# Reshaping a nanobody against the bacterial ribonuclease P protein

The starting design is a nanobody (VHH) that lays its long CDR3 loop along a strand of its target, the protein component of bacterial ribonuclease P. All structures and changes in binding here are computed, not measured.

Target: MSLIDRIRDRDAFVRLRRDGLRVRSAPMWCSFVADSTIAPPQVAFAVSRALGNAVTRNRLRRRLRVILSNADVPNGLFLFGGRPPLGELTFVELEIRVAALLVAAQHARDQP

Starting nanobody: EVQLVESGGGVVQPGGSLRLSCAASGFTLSSYDMYWYRQAAGIERELIASIFSSGIIYYVDSVKGRFTISRDNSENTMYLQMNSLRAEDTGLYYCARAVPIGVSSRPFTDDDFYYWGQGTLVTVSS

Predicted complex (target, then binder):
Amino acid sequence: MSLIDRIRDRDAFVRLRRDGLRVRSAPMWCSFVADSTIAPPQVAFAVSRALGNAVTRNRLRRRLRVILSNADVPNGLFLFGGRPPLGELTFVELEIRVAALLVAAQHARDQP
Amino acid sequence: EVQLVESGGGVVQPGGSLRLSCAASGFTLSSYDMYWYRQAAGIERELIASIFSSGIIYYVDSVKGRFTISRDNSENTMYLQMNSLRAEDTGLYYCARAVPIGVSSRPFTDDDFYYWGQGTLVTVSS
Repeated sequence: MSLIDRIRDRDAFVRLRRDGLRVRSAPMWCSFVADSTIAPPQVAFAVSRALGNAVTRNRLRRRLRVILSNADVPNGLFLFGGRPPLGELTFVELEIRVAALLVAAQHARDQP
Repeated sequence: EVQLVESGGGVVQPGGSLRLSCAASGFTLSSYDMYWYRQAAGIERELIASIFSSGIIYYVDSVKGRFTISRDNSENTMYLQMNSLRAEDTGLYYCARAVPIGVSSRPFTDDDFYYWGQGTLVTVSS
């Protein structure tokens, strides 16, 4: 089980927007800035009202945090988000998407 | 090559019914999450229904109880049965399939997430 932390700093969101590598695994996406000095990895969620009511959105955030806490998350900054119907996916379907995003982010980080 | 061809649109009176078809080629339809979107003039495409590869089905609230999504694996075709049609259902209807995993240095748009058909027009008017 890995530790993950929440993003605390507005400058982190600027870095994600400016420098972030974007990975998609429809209907989910992430933006990732690799940074070995940020340990544990810091994460945030872009969960808009289009994904559902407040109950659905809060459940989605909770499930994503559980999934990420059990995953091998590279050090740095992550913003995770998605499009409808992300809020309707099962826990297993979310796990598949998160795993794919993390593998692709690691591969993209490691390429020259 | 992934292709999606919608058909079955037309002009219908309020309360009427239409069945839309999405014929898929270049992939096995039941292996992918499939979607119906619609676009009224001057607004963004909106999701209306989906059928996941698992068989789980989702509808937005505005179409629940009126629309039914289904697929026929032998015909490699997805359907949308639309009953009790209303004026606000007028629009261009698209089927879509999720694209493979991808990486980009720029933010993704809706077009980056799905393969889209050309659309079929549904007009609900008196």

Numbering runs sequentially along each chain, not by an antibody scheme. Binder G102 and S104 form backbone hydrogen bonds with the target strand at R24 and R22, while binder I101, V103, F108 and F113 pack around it. CDR2 meets target P85, E88, L89 and E93, and binder D33 and D110 form salt bridges with target R97 and R83, respectively.

Every swap is made in the binder, starting from the best design so far, called the reference.

## Design 1

In CDR2, F52 rests on target P85, L89 and E93. In CDR3, F113 covers target R24, A26, W29 and R83. What does F52M+F113W do?

Prediction: Predicted binding is stronger, and this becomes the reference. W113 keeps the old contacts and adds target P27 and M28, while M52 packs only against target L89. The larger ring plausibly fills its site better, though either swap could contribute.

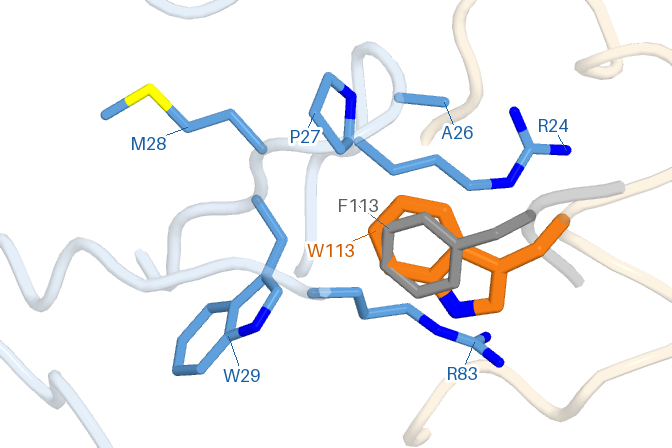
F113W, with the old side chain gray, the new one orange, and target R24, A26, P27, M28, W29 and R83 blue. These views use one predicted model apiece and draw its polar contacts as dashes; some don't hold up in repeat predictions, and the text doesn't count them.

## Design 2

F108 in CDR3 lies across target R22, V23 and R24. How does F108L fare?

Prediction: It is expected to reduce affinity and is dropped. Leucine misses target V23, and binder P107 loses its packing against target R22. A broad ring probably covers this strand better than a smaller, branched side chain.

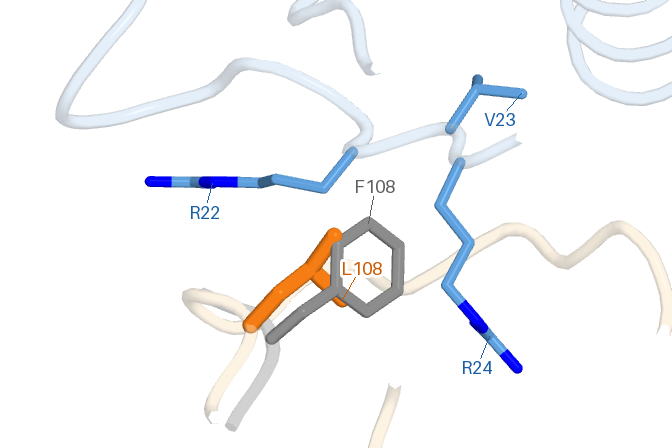
F108L beside target R22, V23 and R24.

## Design 3

In CDR3, G102 pairs with the backbone of target R24, and S105 has a backbone hydrogen bond to target R22. What follows from G102L+S105R?

Prediction: The design ranks lower, so the reference stands. L102 keeps its bond and adds packing against target R24, but R105 loses its bond and only grazes target G20 and L21. Leucine may strain a backbone shape suited to glycine, though the pair leaves the cause open.

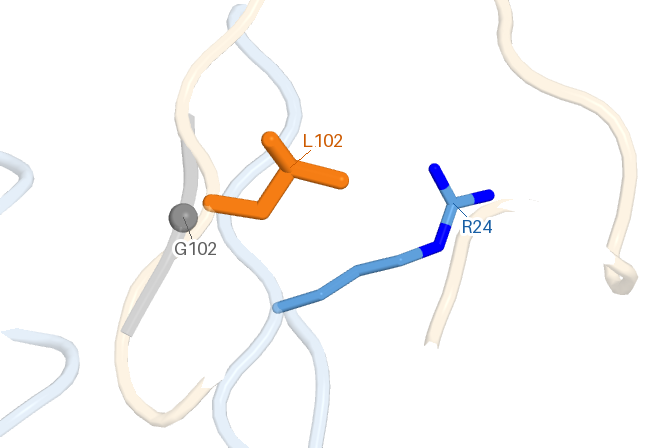
G102L beside target R24.

## Design 4

Binder W113 spans target R24, A26 through W29, and R83. Its neighbour Y114 just brushes target R83 and P84. What happens with W113F+Y114E?

Prediction: Predicted binding is far weaker, and neither swap is kept. No reliable bound arrangement emerges, so there are no new contacts to interpret. Shrinking the ring at 113 may contribute, as may the added charge.

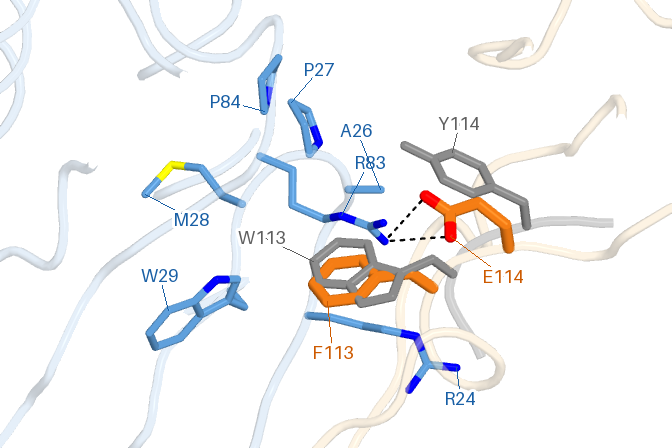
W113F+Y114E with target R24, A26, P27, M28, W29, R83 and P84.

## Design 5

I56 in CDR2 hardly reaches target T90 and E93, and V99 in CDR3 leans on target R24. Where does I56S+V99I rank?

Prediction: It ranks higher and becomes the reference. S56 hydrogen-bonds to target E93, and I99 adds a backbone hydrogen bond to target R24, although binder P100 and S105 lose theirs to target R24 and R22. A small hydroxyl likely suits the glutamate better than a hydrocarbon does, but the credit cannot be divided.

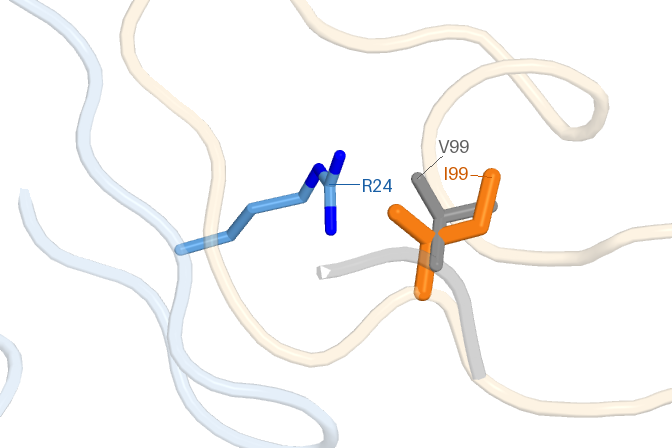
V99I beside target R24.

## Design 6

Binder W113 touches target R24 and R83, both positively charged, as well as A26 through W29. What is the effect of W113D?

Prediction: The design is predicted to bind far more weakly, so tryptophan stays. Aspartate forms salt bridges with both arginines but packs only against target R24. Charge pairing apparently cannot replace the surface a large ring covers.

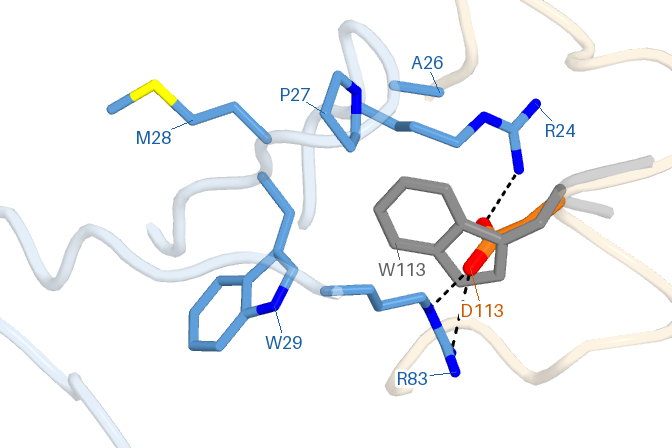
W113D among target R24, A26, P27, M28, W29 and R83.

## Design 7

In the reference, P100 of CDR3 shares a backbone hydrogen bond with target A26. How does P100L compare?

Prediction: It ranks far lower and is discarded. Leucine loses the bond and merely skims target R24, S25 and A26. Proline's constrained backbone probably holds the loop in a shape that fits the end of the target strand.

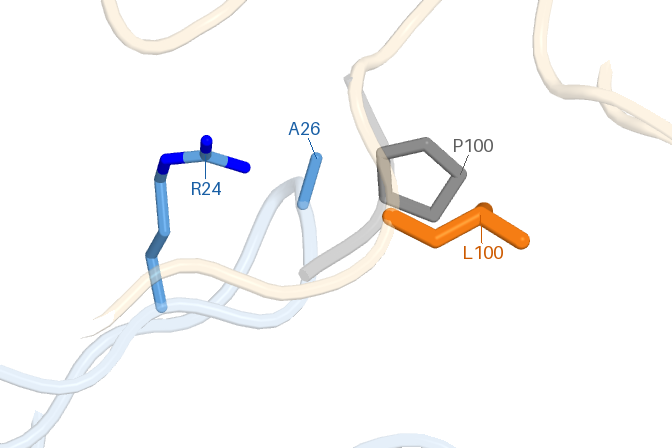
P100L beside target R24 and A26.

## Design 8

Binder P100 and S104 pair with the target backbone at A26 and R22, respectively. What comes of P100L+S104V?

Prediction: This pair is expected to reduce affinity sharply, and the reference holds. V104 preserves its backbone bond, while L100 again loses the one to target A26. Since P100L alone has a large cost, it is the likely cause.

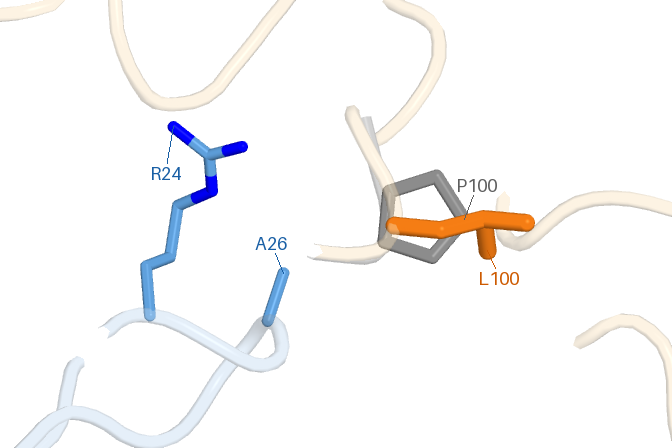
P100L in the paired design, with target R24 and A26.

## Design 9

S54 in CDR2 touches and hydrogen-bonds to target E93, while R106 in CDR3 scarcely meets target R22. What does S54D+R106K do?

Prediction: The design is predicted to bind worse and is set aside. D54 puts a negative charge beside target E93, and K106 stays peripheral. Trading a hydrogen bond for repulsion is the likeliest explanation, though neither swap is tested alone.

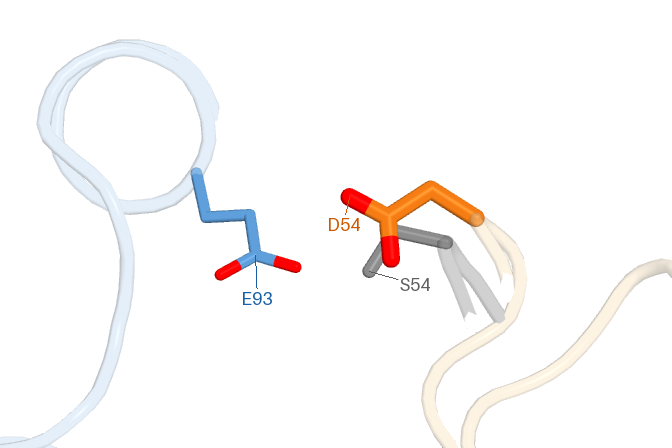
S54D beside target E93.

## Design 10

Binder P100 bonds to the main chain of target A26. How does the polar swap P100N fare?

Prediction: Predicted binding is weaker, so proline remains. N100 has a backbone hydrogen bond to target R24 but none to A26. Polar and nonpolar replacements both lose that link, suggesting that proline's shape is what matters.

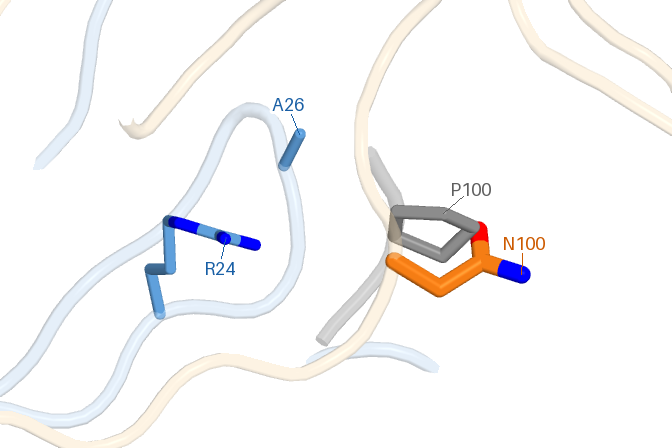
P100N beside target R24 and A26.

## Design 11

Binder S56 hydrogen-bonds to target E93, and binder I99 meets target R24 through packing and a backbone bond. What results from S56T+I99V?

Prediction: It ranks lower and is not kept. Both new residues retain these interactions, and binder P100 and S105 even regain backbone bonds to target R24 and R22. The contacts do not explain the decline.

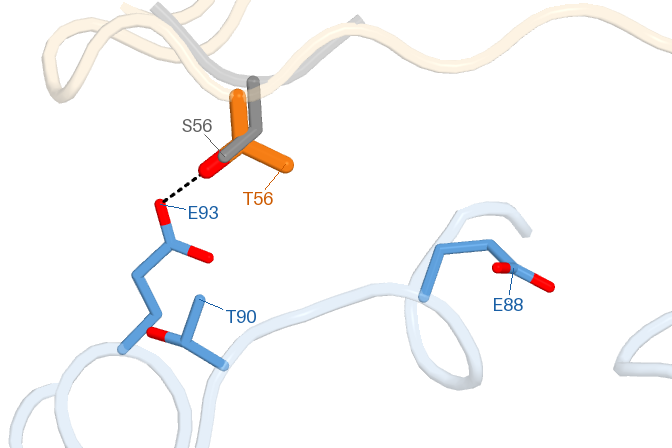
S56T near target E88, T90 and E93.

## Design 12

Binder M52 now rests on target P85 and L89, while binder W113 covers target R24, A26 through W29, and R83. What happens when M52F+W113F restores both starting residues?

Prediction: The design is predicted to bind much worse, leaving the reference in place. F52 keeps methionine's partners, but F113 retains only target R24, and binder I99 loses its hold on that arginine. This points to position 113 without isolating it.

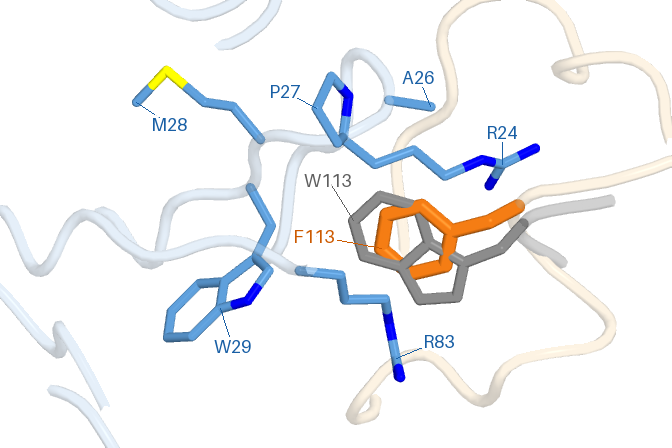
W113F among target R24, A26, P27, M28, W29 and R83.

## Design 13

S105 in CDR3 now makes only glancing contact with target G20, L21 and R22. What does S105R do alone?

Prediction: It is expected to enhance affinity and joins the reference. R105 packs against target L21, probably using the hydrocarbon stretch that serine lacks. This casts suspicion on G102L in design 3, although the surrounding sequence differs.

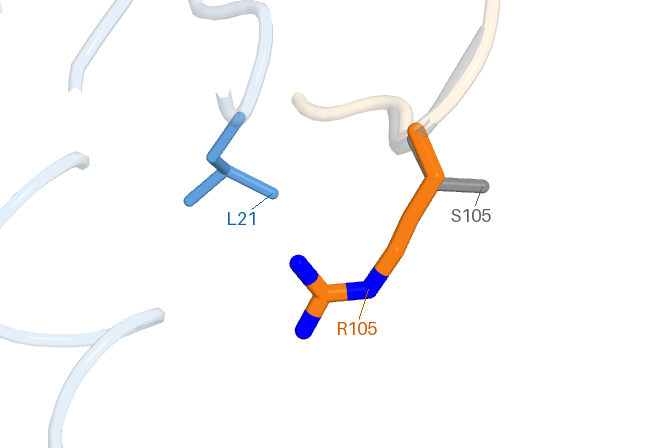
S105R beside target L21.

## Design 14

In CDR3, R105 lies against target L21, and D112 has a backbone hydrogen bond to target R24. Where does R105H+D112R rank?

Prediction: It ranks far lower, and both swaps are dropped. Both interactions persist, so the contacts offer no clear cause. R112 may be repelled by target R24, or histidine may substitute poorly at 105.

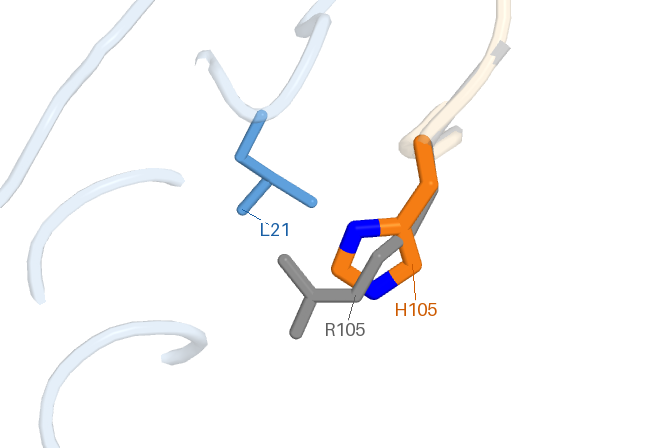
R105H beside target L21.

## Design 15

S50 in CDR2 sits at the edge of contact with target P85. What is the effect of S50E?

Prediction: Predicted binding is much weaker, so serine stays. E50 packs against target P85, and binder V103 gains target V23. The cost may come from crowding a charged group against a nonpolar ring that cannot replace the water it sheds.

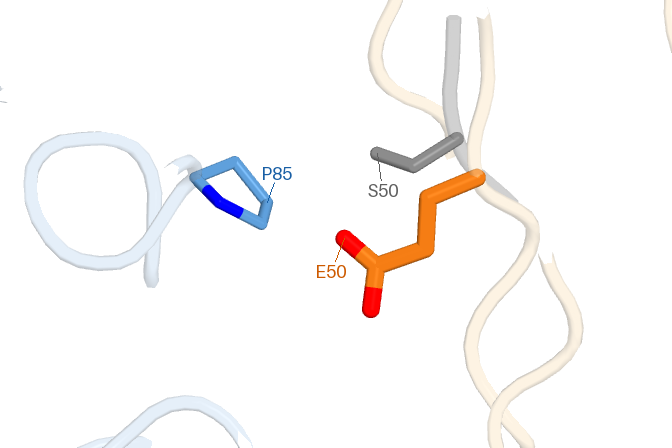
S50E beside target P85.

## Design 16

Binder I99 packs against and bonds to target R24, while binder Y114 lightly touches target R83 and P84. How does I99A+Y114D compare?

Prediction: It is predicted to bind more weakly and is discarded. A99 nearly loses touch with target R24, and the backbone bonds of binder P100 and I101 shift or vanish. D114 forms a salt bridge with target R83 as binder D110 loses its own, so the new charge may add little to offset the lost packing.

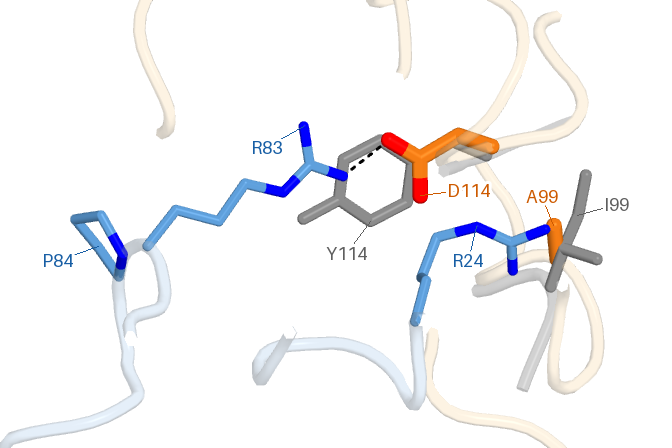
I99A+Y114D with target R24, R83 and P84.

## Design 17

In CDR3, I99 holds target R24, and V103 rests on target L21. What follows from I99N+V103M?

Prediction: Predicted binding is about the same, and the reference is retained. N99 only grazes target R24, and binder P100 loses its bond to target A26, but M103 reaches both target L21 and V23. Gains and losses may cancel.

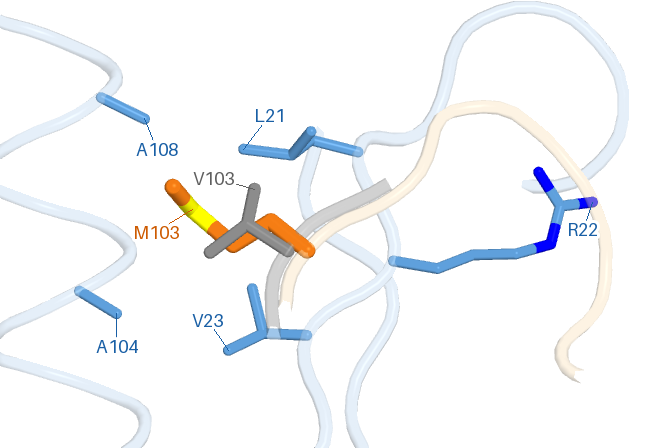
V103M near target L21, R22, V23, A104 and A108.

## Design 18

Y58 in CDR2 lies against target P85 and E88. What does removing its hydroxyl with Y58F do?

Prediction: The design ranks about level with the reference and is not adopted. F58 keeps both partners, suggesting that the ring does the work here.

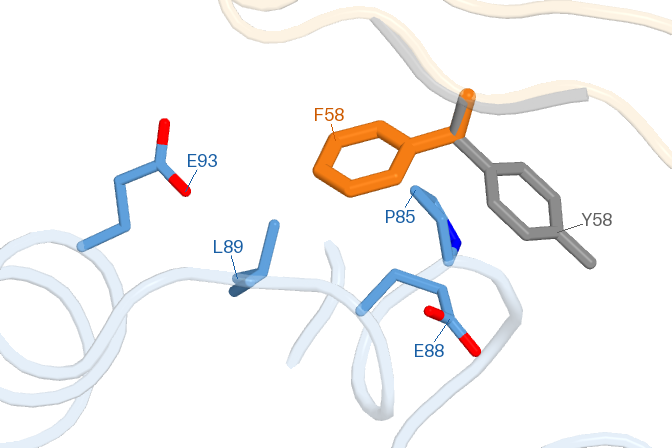
Y58F near target P85, E88, L89 and E93.

## Design 19

In CDR3, D110 forms a salt bridge with target R83, and D112 has a backbone bond to target R24. What comes of D110F+D112G?

Prediction: Expected affinity is essentially unchanged, so the reference stays. F110 packs against target R83, perhaps making up for the salt bridge. G112 keeps the backbone bond, which needs no side chain.

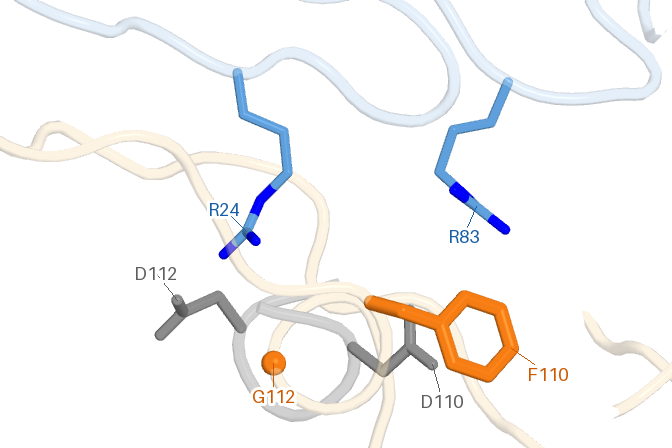
D110F+D112G with target R24 and R83.

## What this target wants

The best overall is design 13, carrying F52M+I56S+V99I+S105R+F113W. It is predicted to bind far more tightly than the starting nanobody, and its interface is modelled with confidence.

Final nanobody: EVQLVESGGGVVQPGGSLRLSCAASGFTLSSYDMYWYRQAAGIERELIASIMSSGSIYYVDSVKGRFTISRDNSENTMYLQMNSLRAEDTGLYYCARAIPIGVSRRPFTDDDWYYWGQGTLVTVSS

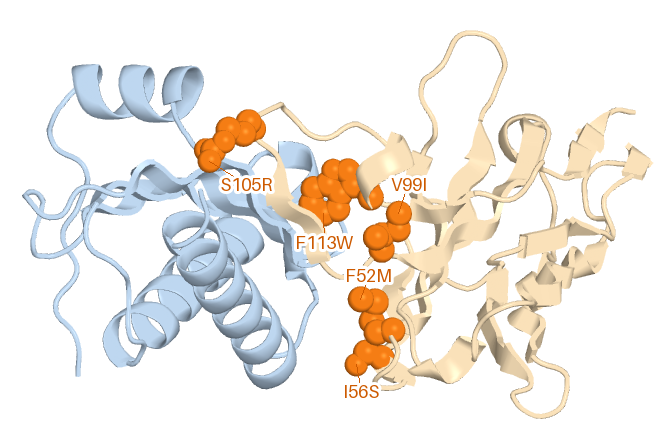
The final complex, with the target pale blue, the binder pale orange, and side chains that differ from the start as orange spheres.

The predictions favor a CDR3 that pairs with the target backbone at A26, R24 and R22 through binder P100, G102 and S104. Proline is preferred at 100, and probably glycine at 102. Around this pairing, they favor broad packing: tryptophan at 113 over target R24, A26 through W29, and R83, phenylalanine at 108 across the strand, and arginine at 105 against target L21. Isoleucine appears to suit binder position 99, though it is never tested alone.

In CDR2, the predictions favor serines at 54 and 56 facing target E93, with methionine at 52 and an aromatic ring at 58 against target P85. The evidence for 52, 54 and 56 comes only from paired swaps.

They disfavor smaller side chains at binder 108 or 113, glutamate at 50, and probably a negative charge at 54 or a positive one at 112. Although this face of the target is rich in arginine, the modelled designs that give up packing and gain salt bridges to it rank lower.